# Side-chain preferences of an antibody Fv against a bacterial rhodanese domain-containing protein

The target is a bacterial rhodanese domain-containing protein, with the sequence: MYEITPAEAKARLEAGEAKLIDVRERVEWETARIEGSELVPMGDLRQELQRLEALAEESLLVIVCHHGVRSLRVVNWLRSQGVDNCVSMAGGIERWSTQVDAAVPRY

The starting Fv, numbered sequentially along each chain, is: VH: QVQLVQSGAEVKKPGSSVKVSCKASGGNFSYGDVSWVRQAPGQGLEWMGSIEPDLGQQNYAQKFQGRVTITADESTSTAYMELSSLRSEDTAVYYCARDDDDYIDHWGQGTLVTVSS VL: DIQMTQSPSSVSASVGDRVTITCRASQGIFGYENWYQQKPGKAPKLLIYAADNLASGVPSRFSGSGSGTDFTLTISSLQPEDFATYYCQQETLFETFGQGTKVEIK

Predicted starting complex, target first:
Amino acid sequence: MYEITPAEAKARLEAGEAKLIDVRERVEWETARIEGSELVPMGDLRQELQRLEALAEESLLVIVCHHGVRSLRVVNWLRSQGVDNCVSMAGGIERWSTQVDAAVPRY
Amino acid sequence: QVQLVQSGAEVKKPGSSVKVSCKASGGNFSYGDVSWVRQAPGQGLEWMGSIEPDLGQQNYAQKFQGRVTITADESTSTAYMELSSLRSEDTAVYYCARDDDDYIDHWGQGTLVTVSS
Amino acid sequence: DIQMTQSPSSVSASVGDRVTITCRASQGIFGYENWYQQKPGKAPKLLIYAADNLASGVPSRFSGSGSGTDFTLTISSLQPEDFATYYCQQETLFETFGQGTKVEIK
């Protein structure tokens, strides 16, 4: 299972079972973001791999981007590197804004 | 803003290979995947595969696994699709397209590859 | 692989008609469903993305709907420039197109 819905992601985050990793660019993150998320831009992932691997051992990594396109590629890549405890949030921060928390701006 | 310009038409013999280029200008080349889609005469669209230029990761349609190689050169903002062991049913127009997270629609002009003896 | 089954294969219609094209995915695709228009000799053009979002510069007579496995493209009042072939597409790591629907002048 490569993907998780925003509603399921919210439930896992509220239960303390998941960590939210935002792979957008800093300018996007500064425009809108999910509270509690950690910014790891896609270009930084190779240097962050060992840390993300350790984090995935403790929690499900929920990877998020704008519409879910980048984050799905990131999950595919992470799993190819041996980091299996990760999923992409379907529809990204856009769908989070429309379905979970309207306080997160759309852009 | 992003424009995709492909290499010119090619005529190939069965059993050979073809390599089609797709040069991007404008925008950020590494922002989204580059996909390759072909269309045989009178037929529908057929996705072949893609590359994510930043991570260098490819995904290939099962039908083309083992025959297609997709690469990208960030320094020249160019993606390539190479199809080997060509046969007559590979005659098609080959398109590159940008798959990005902002859904800005970008397709190359298409490259006709004709495979004949 | 996810199959995209598009219906009908062709439509014969007049200017002003309402045209509806459907697409069914063989499994749930999380709303990653797009619609393209293609005219002879041209590259496809994106009309609708993520099931129901209108792409930039596309007239409002085009609309998309659906979720899960069932998706619809609607042209509310067909115009002369809308005679073309329409494709649905699912867009995950692997992409699949429907077989196309040709919209022709009656």
């Amino acid at each position: 299972m490569y993907e998780i819905t925003p509603a399921e992601a919210k439930a896992r985050l509220e239960a303390g079972e998941a960590k939210l990793i935002d792979v957008r660019e800093r300018v996007e993150w500064e425009t809108a973001r999910i509270e509690g998320s950690e910014l790891v831009p896609m270009g930084d992932l190779r240097q962050e791999l060992q840390r993300l691997e350790a984090l995935a051992e403790e929690s499900l990594l929920v990877i998020v981007c704008h519409h879910g396109v980048r984050s799905l590629r990131v999950v595919n890549w992470l799993r190819s590197q041996g980091v299996d405890n990760c999923v992409s949030m379907a529809g990204g921060i856009e769908r989070w804004s429309t379905q979970v928390d309207a306080a997160v701006p759309r852009y | 803003q992003v424009q995709l310009v492909q290499s010119g038409a090619e005529v190939k013999k069965p059993g050979s290979s073809v390599k089609v280029s797709c040069k991007a200008s404008g925008g950020n080349f590494s922002y989204g995947d580059v996909s390759w889609v072909r269309q045989a005469p009178g037929q529908g669209l057929e996705w072949m595969g893609s590359i994510e230029p930043d991570l260098g990761q490819q995904n290939y349609a099962q039908k083309f696994q083992g025959r297609v190689t997709i690469t990208a050169d960030e320094s020249t903002s160019t993606a390539y699709m190479e199809l080997s062991s060509l046969r007559s049913e590979d005659t098609a127009v080959y398109y590159c397209a940008r798959d990005d997270d902002d859904y800005i629609d970008h397709w190359g002009q298409g490259t006709l590859v004709t495979v004949s003896s | 692989d996810i199959q995209m089954t598009q219906s009908p294969s062709s439509v014969s219609a007049s200017v002003g008609d309402r045209v509806t094209i459907t697409c069914r995915a063989s499994q749930g695709i999380f709303g990653y469903e797009n619609w393209y228009q293609q005219k002879p000799g041209k590259a496809p053009k994106l009309l609708i993305y993520a099931a129901d979002n209108l792409a930039s510069g596309v007239p409002s007579r085009f609309s998309g709907s659906g979720s899960g496995t069932d998706f619809t493209l609607t042209i509310s009042s067909l115009q002369p420039e809308d005679f073309a072939t329409y494709y649905c597409q699912q867009e995950t790591l692997f992409e699949t197109f429907g077989q196309g629907t040709k919209v022709e002048i009656k």

All structures and effects on binding described here are computational predictions, not measurements.

## The heavy-chain CDR-H2 loop and accompanying CDR-L1 mutation

On a first assessment, heavy-chain E52L is predicted to help binding, and it becomes the incumbent. Glutamate and leucine both lie against target M42 and R73, but the glutamate makes no salt bridge with the arginine. Leucine probably suits the methionine and the aliphatic stem of the arginine without the cost of burying a charge.

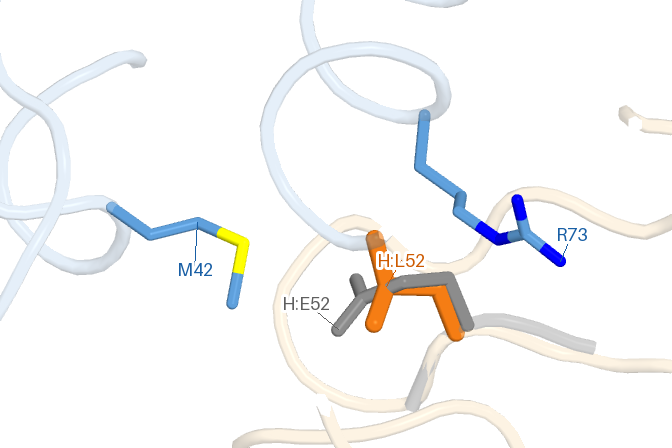
Heavy-chain E52L, with the old side chain in gray, the new one in orange, and target M42 and R73 in blue. Throughout, dashed lines are the polar contacts of just the one model drawn; some don't hold up in repeat predictions, and the text doesn't count them.

Once heavy-chain L52G is made, the modelled interaction is undermined, so leucine stays. Glycine keeps no stable contact with target M42 or R73, and heavy-chain Y31 loses its hydrogen bonds to target E28 and R70. The earlier gain thus seems to involve filling this space as well as removing a charge.

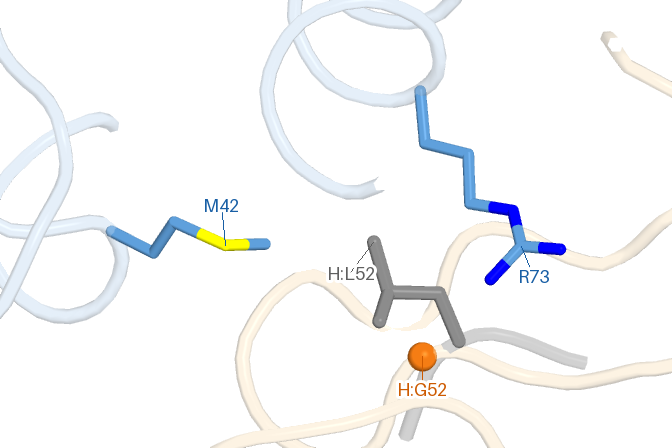
Heavy-chain L52G beside target M42 and R73.

When heavy-chain L55W enters the binder, predicted affinity falls sharply. Leucine rests against target M42 and W77. Tryptophan keeps these partners, reaches target L45 and V74, and hydrogen-bonds to the M42 backbone. However, heavy-chain Q57 loses its hydrogen bond to target N76, and heavy-chain D101 leaves target V69. The large ring may win local contacts by displacing the rest of the interface.

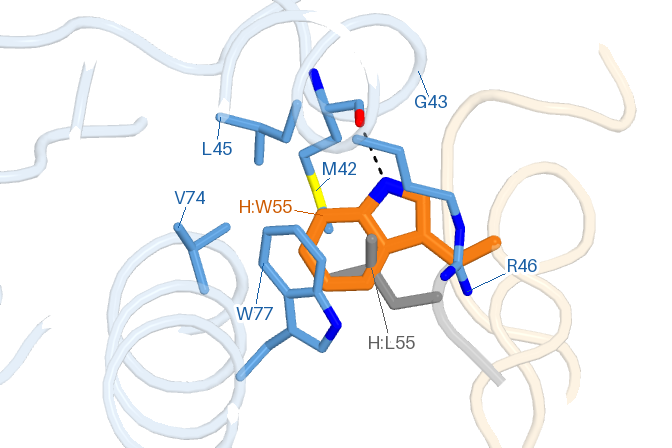
Heavy-chain L55W among target M42, G43, L45, R46, V74 and W77.

Against the incumbent, the heavy-chain L55K variant loses heavily on predicted affinity. It cannot be placed reliably on the target, so its contacts are unknown. A positive charge is plausibly unwelcome against nonpolar target M42 and W77, with R46 nearby.

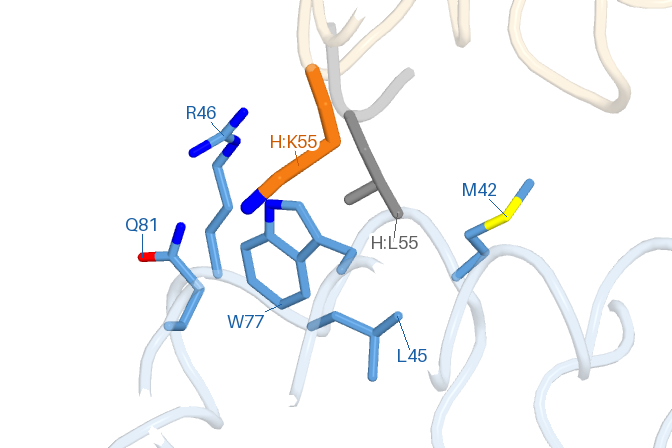
Heavy-chain L55K, laid onto the earlier design's pose, with target M42, L45, R46, W77 and Q81.

Heavy-chain L55H + light-chain F30Y appears to hurt predicted binding severely. Histidine retains target W77 but loses M42, whereas the CDR-L1 tyrosine meets target E3 and A90 as phenylalanine does. Heavy-chain Y31 also shifts from target E28 and R70 toward M42 and G43. The contacts cast more suspicion on the polar histidine, although neither mutation is tested alone.

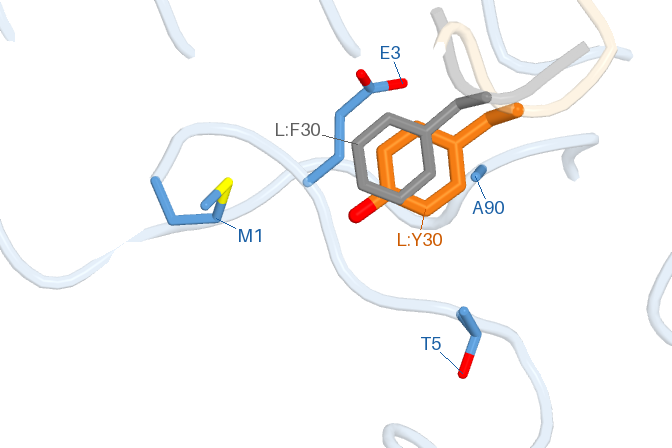
Light-chain F30Y with target M1, E3, T5 and A90.

## CDR-H3 and the light-chain framework at target H67

With heavy-chain Y103Q + light-chain Y49E in place, the computed interaction is roughly preserved, and the incumbent stands. Heavy-chain Y103 leans on target H67 and V69, while glutamine only grazes H67. The marginal contact of light-chain Y49 with that histidine disappears. Neither ring seems essential here, though rearrangements may compensate, such as heavy-chain L55 reaching target L45.

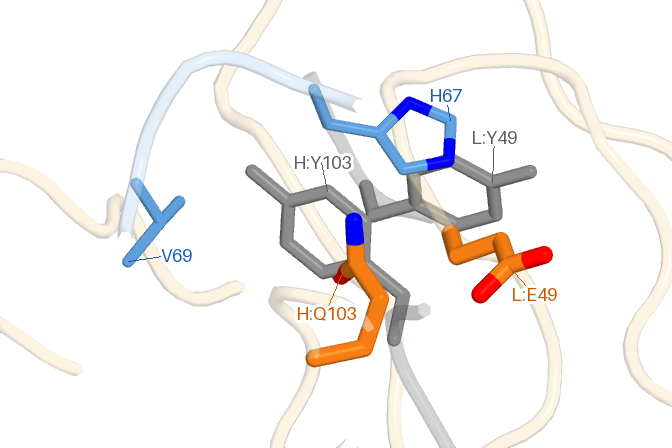
Heavy-chain Y103Q + light-chain Y49E near target H67 and V69.

When light-chain Y49S is introduced alone, predicted affinity holds, and the mutation is not kept. Serine likewise gives up the glancing contact with target H67. Since a small polar residue can replace the aromatic one, this framework position probably contributes little.

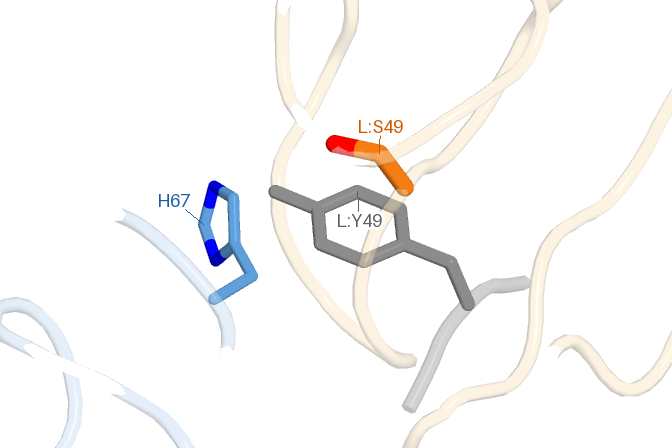
Light-chain Y49S near target H67.

## The CDR-H2 and CDR-L1 flanks

Compared with the incumbent, heavy-chain L52H + light-chain Y32F loses by a wide margin on predicted affinity. No dependable binding arrangement emerges. In the incumbent, light-chain Y32 hydrogen-bonds to target E3 and the backbones of G68 and G91, and phenylalanine lacks the hydroxyl for such bonds. Histidine meanwhile puts a polar ring where leucine meets target M42 and R73. Either change, or both, could be responsible.

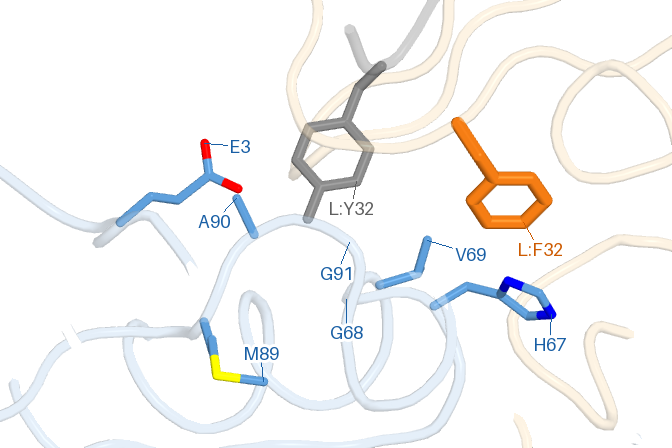
Light-chain Y32F among target E3, H67, G68, V69, M89, A90 and G91.

Heavy-chain L52A + L55P looks very harmful to modelled binding. The position of the Fv is again uncertain. Alanine shortens the side chain facing target M42 and R73, and proline may distort the loop beside target W77, but their effects cannot be separated.

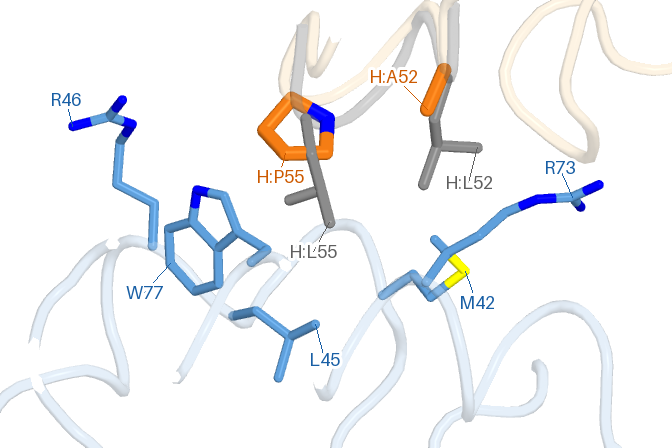
Heavy-chain L52A + L55P with target M42, L45, R46, R73 and W77.

Once heavy-chain L55D is made, the predicted interaction is badly undermined. No trustworthy pose is found, even though target R46 is near enough to suggest a partner for an acid. Together with the lysine result, this implies that the surface at target M42 and W77 disfavors either charge.

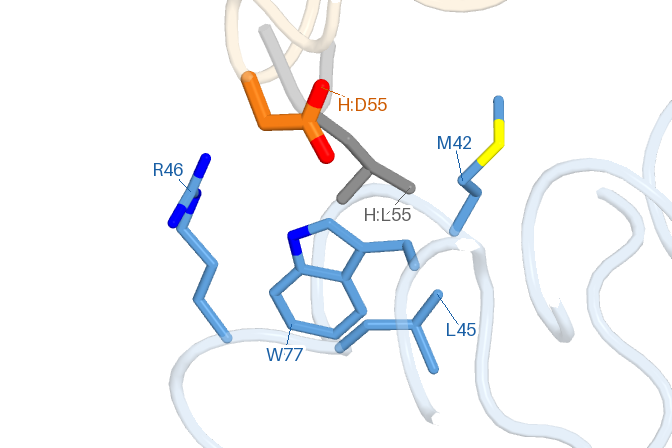
Heavy-chain L55D, laid onto the earlier design's pose, with target M42, L45, R46 and W77.

When light-chain G31T is put into the binder, predicted affinity rises, and it joins heavy-chain E52L in the incumbent. Glycine has no lasting target contact, and threonine merely brushes target R95. Farther away, heavy-chain D54 and L55 gain contact with target G43 and L45, respectively, while heavy-chain Q57 and D101 lose hydrogen bonds. Threonine may stiffen CDR-L1, but the contacts do not clearly explain the gain.

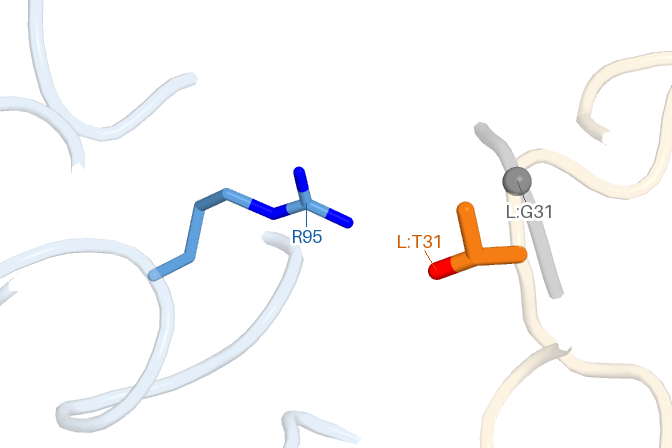
Light-chain G31T beside target R95.

Against this incumbent, heavy-chain G32Y + L55V ties on predicted affinity and is not carried forward. Unlike glycine, the CDR-H1 tyrosine reaches the target, hydrogen-bonding to E25 and lying against R70. Valine touches target R46 and W77 but gives up M42 and L45. A gain may be offsetting a loss, or the smaller aliphatic residue may simply be tolerated.

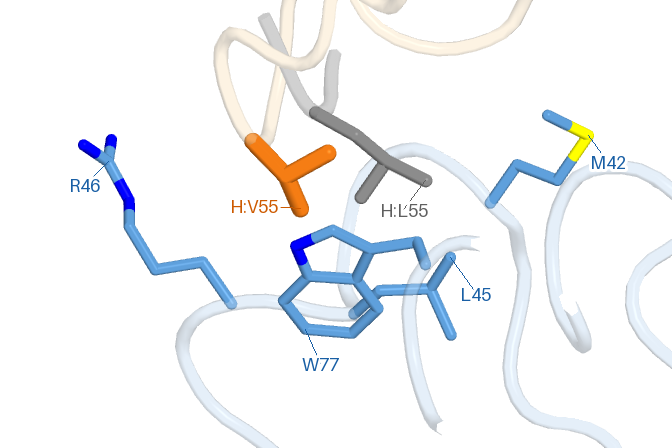
Heavy-chain L55V with target M42, L45, R46 and W77.

Heavy-chain Q57F seems neutral for predicted binding, and glutamine remains. In the incumbent, glutamine contacts only target W77, whereas phenylalanine spreads across N76, W77 and S80 on the same helix. A salt bridge also appears between heavy-chain E74 and target R46. Why these additions bring no benefit is not evident.

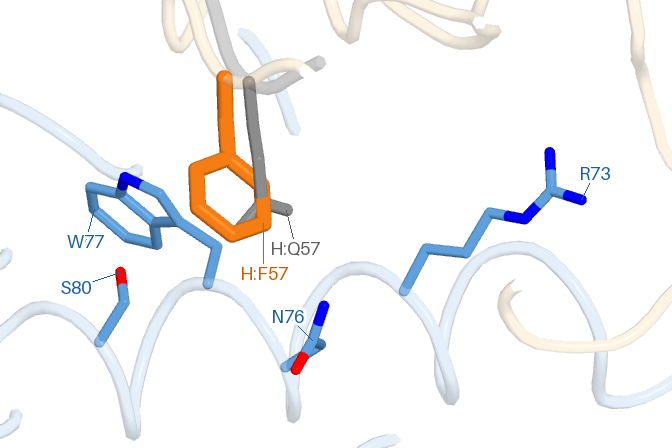
Heavy-chain Q57F with target R73, N76, W77 and S80.

## CDR-H3 and the CDR-L1 edge

After heavy-chain D100W, the modelled interaction stays about as it is in the incumbent, which is retained. Aspartate only skims target R70, and tryptophan finds no persistent partner. The position appears peripheral, so added bulk has little to engage.

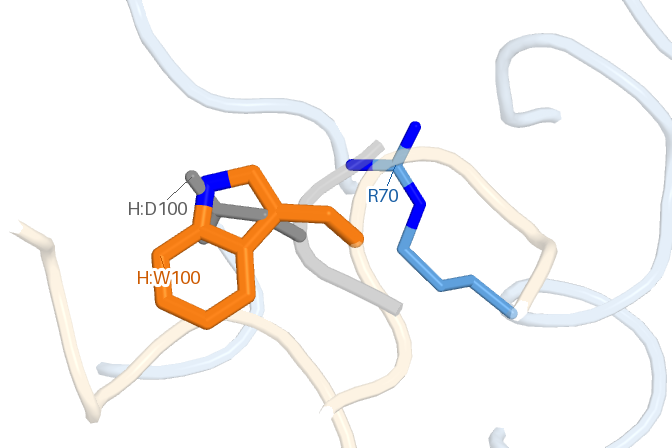
Heavy-chain D100W near target R70.

When heavy-chain D99T + light-chain F30D is introduced, predicted affinity rises, and both mutations are kept. Neither residue at heavy-chain position 99 steadily touches the target. Light-chain D30 trades a nonpolar contact with target A90 for a salt bridge with R95, despite lying near the like-charged target E3. Heavy-chain Q57 and Y103 gain hydrogen bonds to target S80 and H66, respectively, while heavy-chain D101 and D102 lose theirs to H66 and H67. The salt bridge is an attractive explanation, but an indirect effect of threonine on CDR-H3 cannot be excluded.

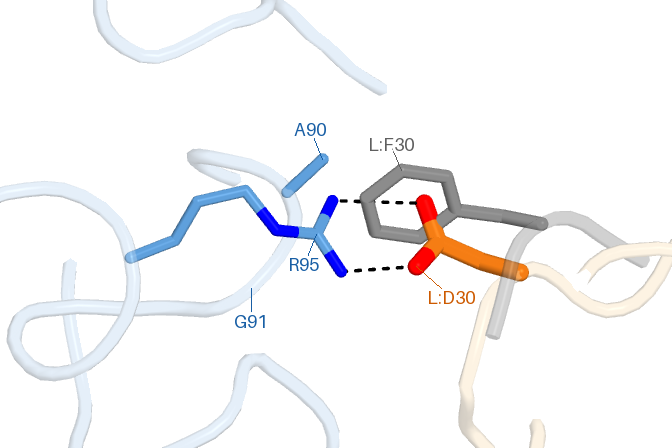
Light-chain F30D with target A90, G91 and R95.

## The interface as a whole

The best design carries heavy-chain E52L + D99T and light-chain F30D + G31T. It is predicted to bind far better than the starting Fv, with a confidently modelled interface.

Its sequence is: VH: QVQLVQSGAEVKKPGSSVKVSCKASGGNFSYGDVSWVRQAPGQGLEWMGSILPDLGQQNYAQKFQGRVTITADESTSTAYMELSSLRSEDTAVYYCARTDDDYIDHWGQGTLVTVSS VL: DIQMTQSPSSVSASVGDRVTITCRASQGIDTYENWYQQKPGKAPKLLIYAADNLASGVPSRFSGSGSGTDFTLTISSLQPEDFATYYCQQETLFETFGQGTKVEIK

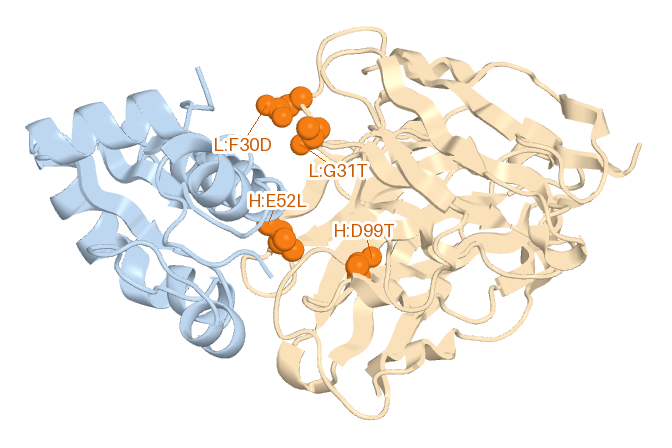
The final complex, with the target in pale blue, the binder in pale orange, and side chains that differ from the start as orange spheres.

The predictions favor medium-sized aliphatic side chains in CDR-H2: leucine at heavy-chain position 52, against target R73, and at heavy-chain position 55, against target M42, L45 and W77. In CDR-L1 they favor a polar set, with light-chain D30 and T31 facing target R95 and light-chain Y32 bonding to target E3 and the G91 backbone. Of that set, only threonine is supported by a single mutation. Heavy-chain D33 and light-chain E95 also form salt bridges with target R73, though neither is varied.

Mutations tried at heavy-chain positions 57, 100 and 103 and light-chain position 49 change predicted binding little. The clearest choices to avoid are a charge or a tryptophan at heavy-chain position 55, and glycine or glutamate at heavy-chain position 52. Histidine at either site, alanine at 52, proline at 55 and removal of the light-chain Y32 hydroxyl are also suspect, on the weaker evidence of paired mutations.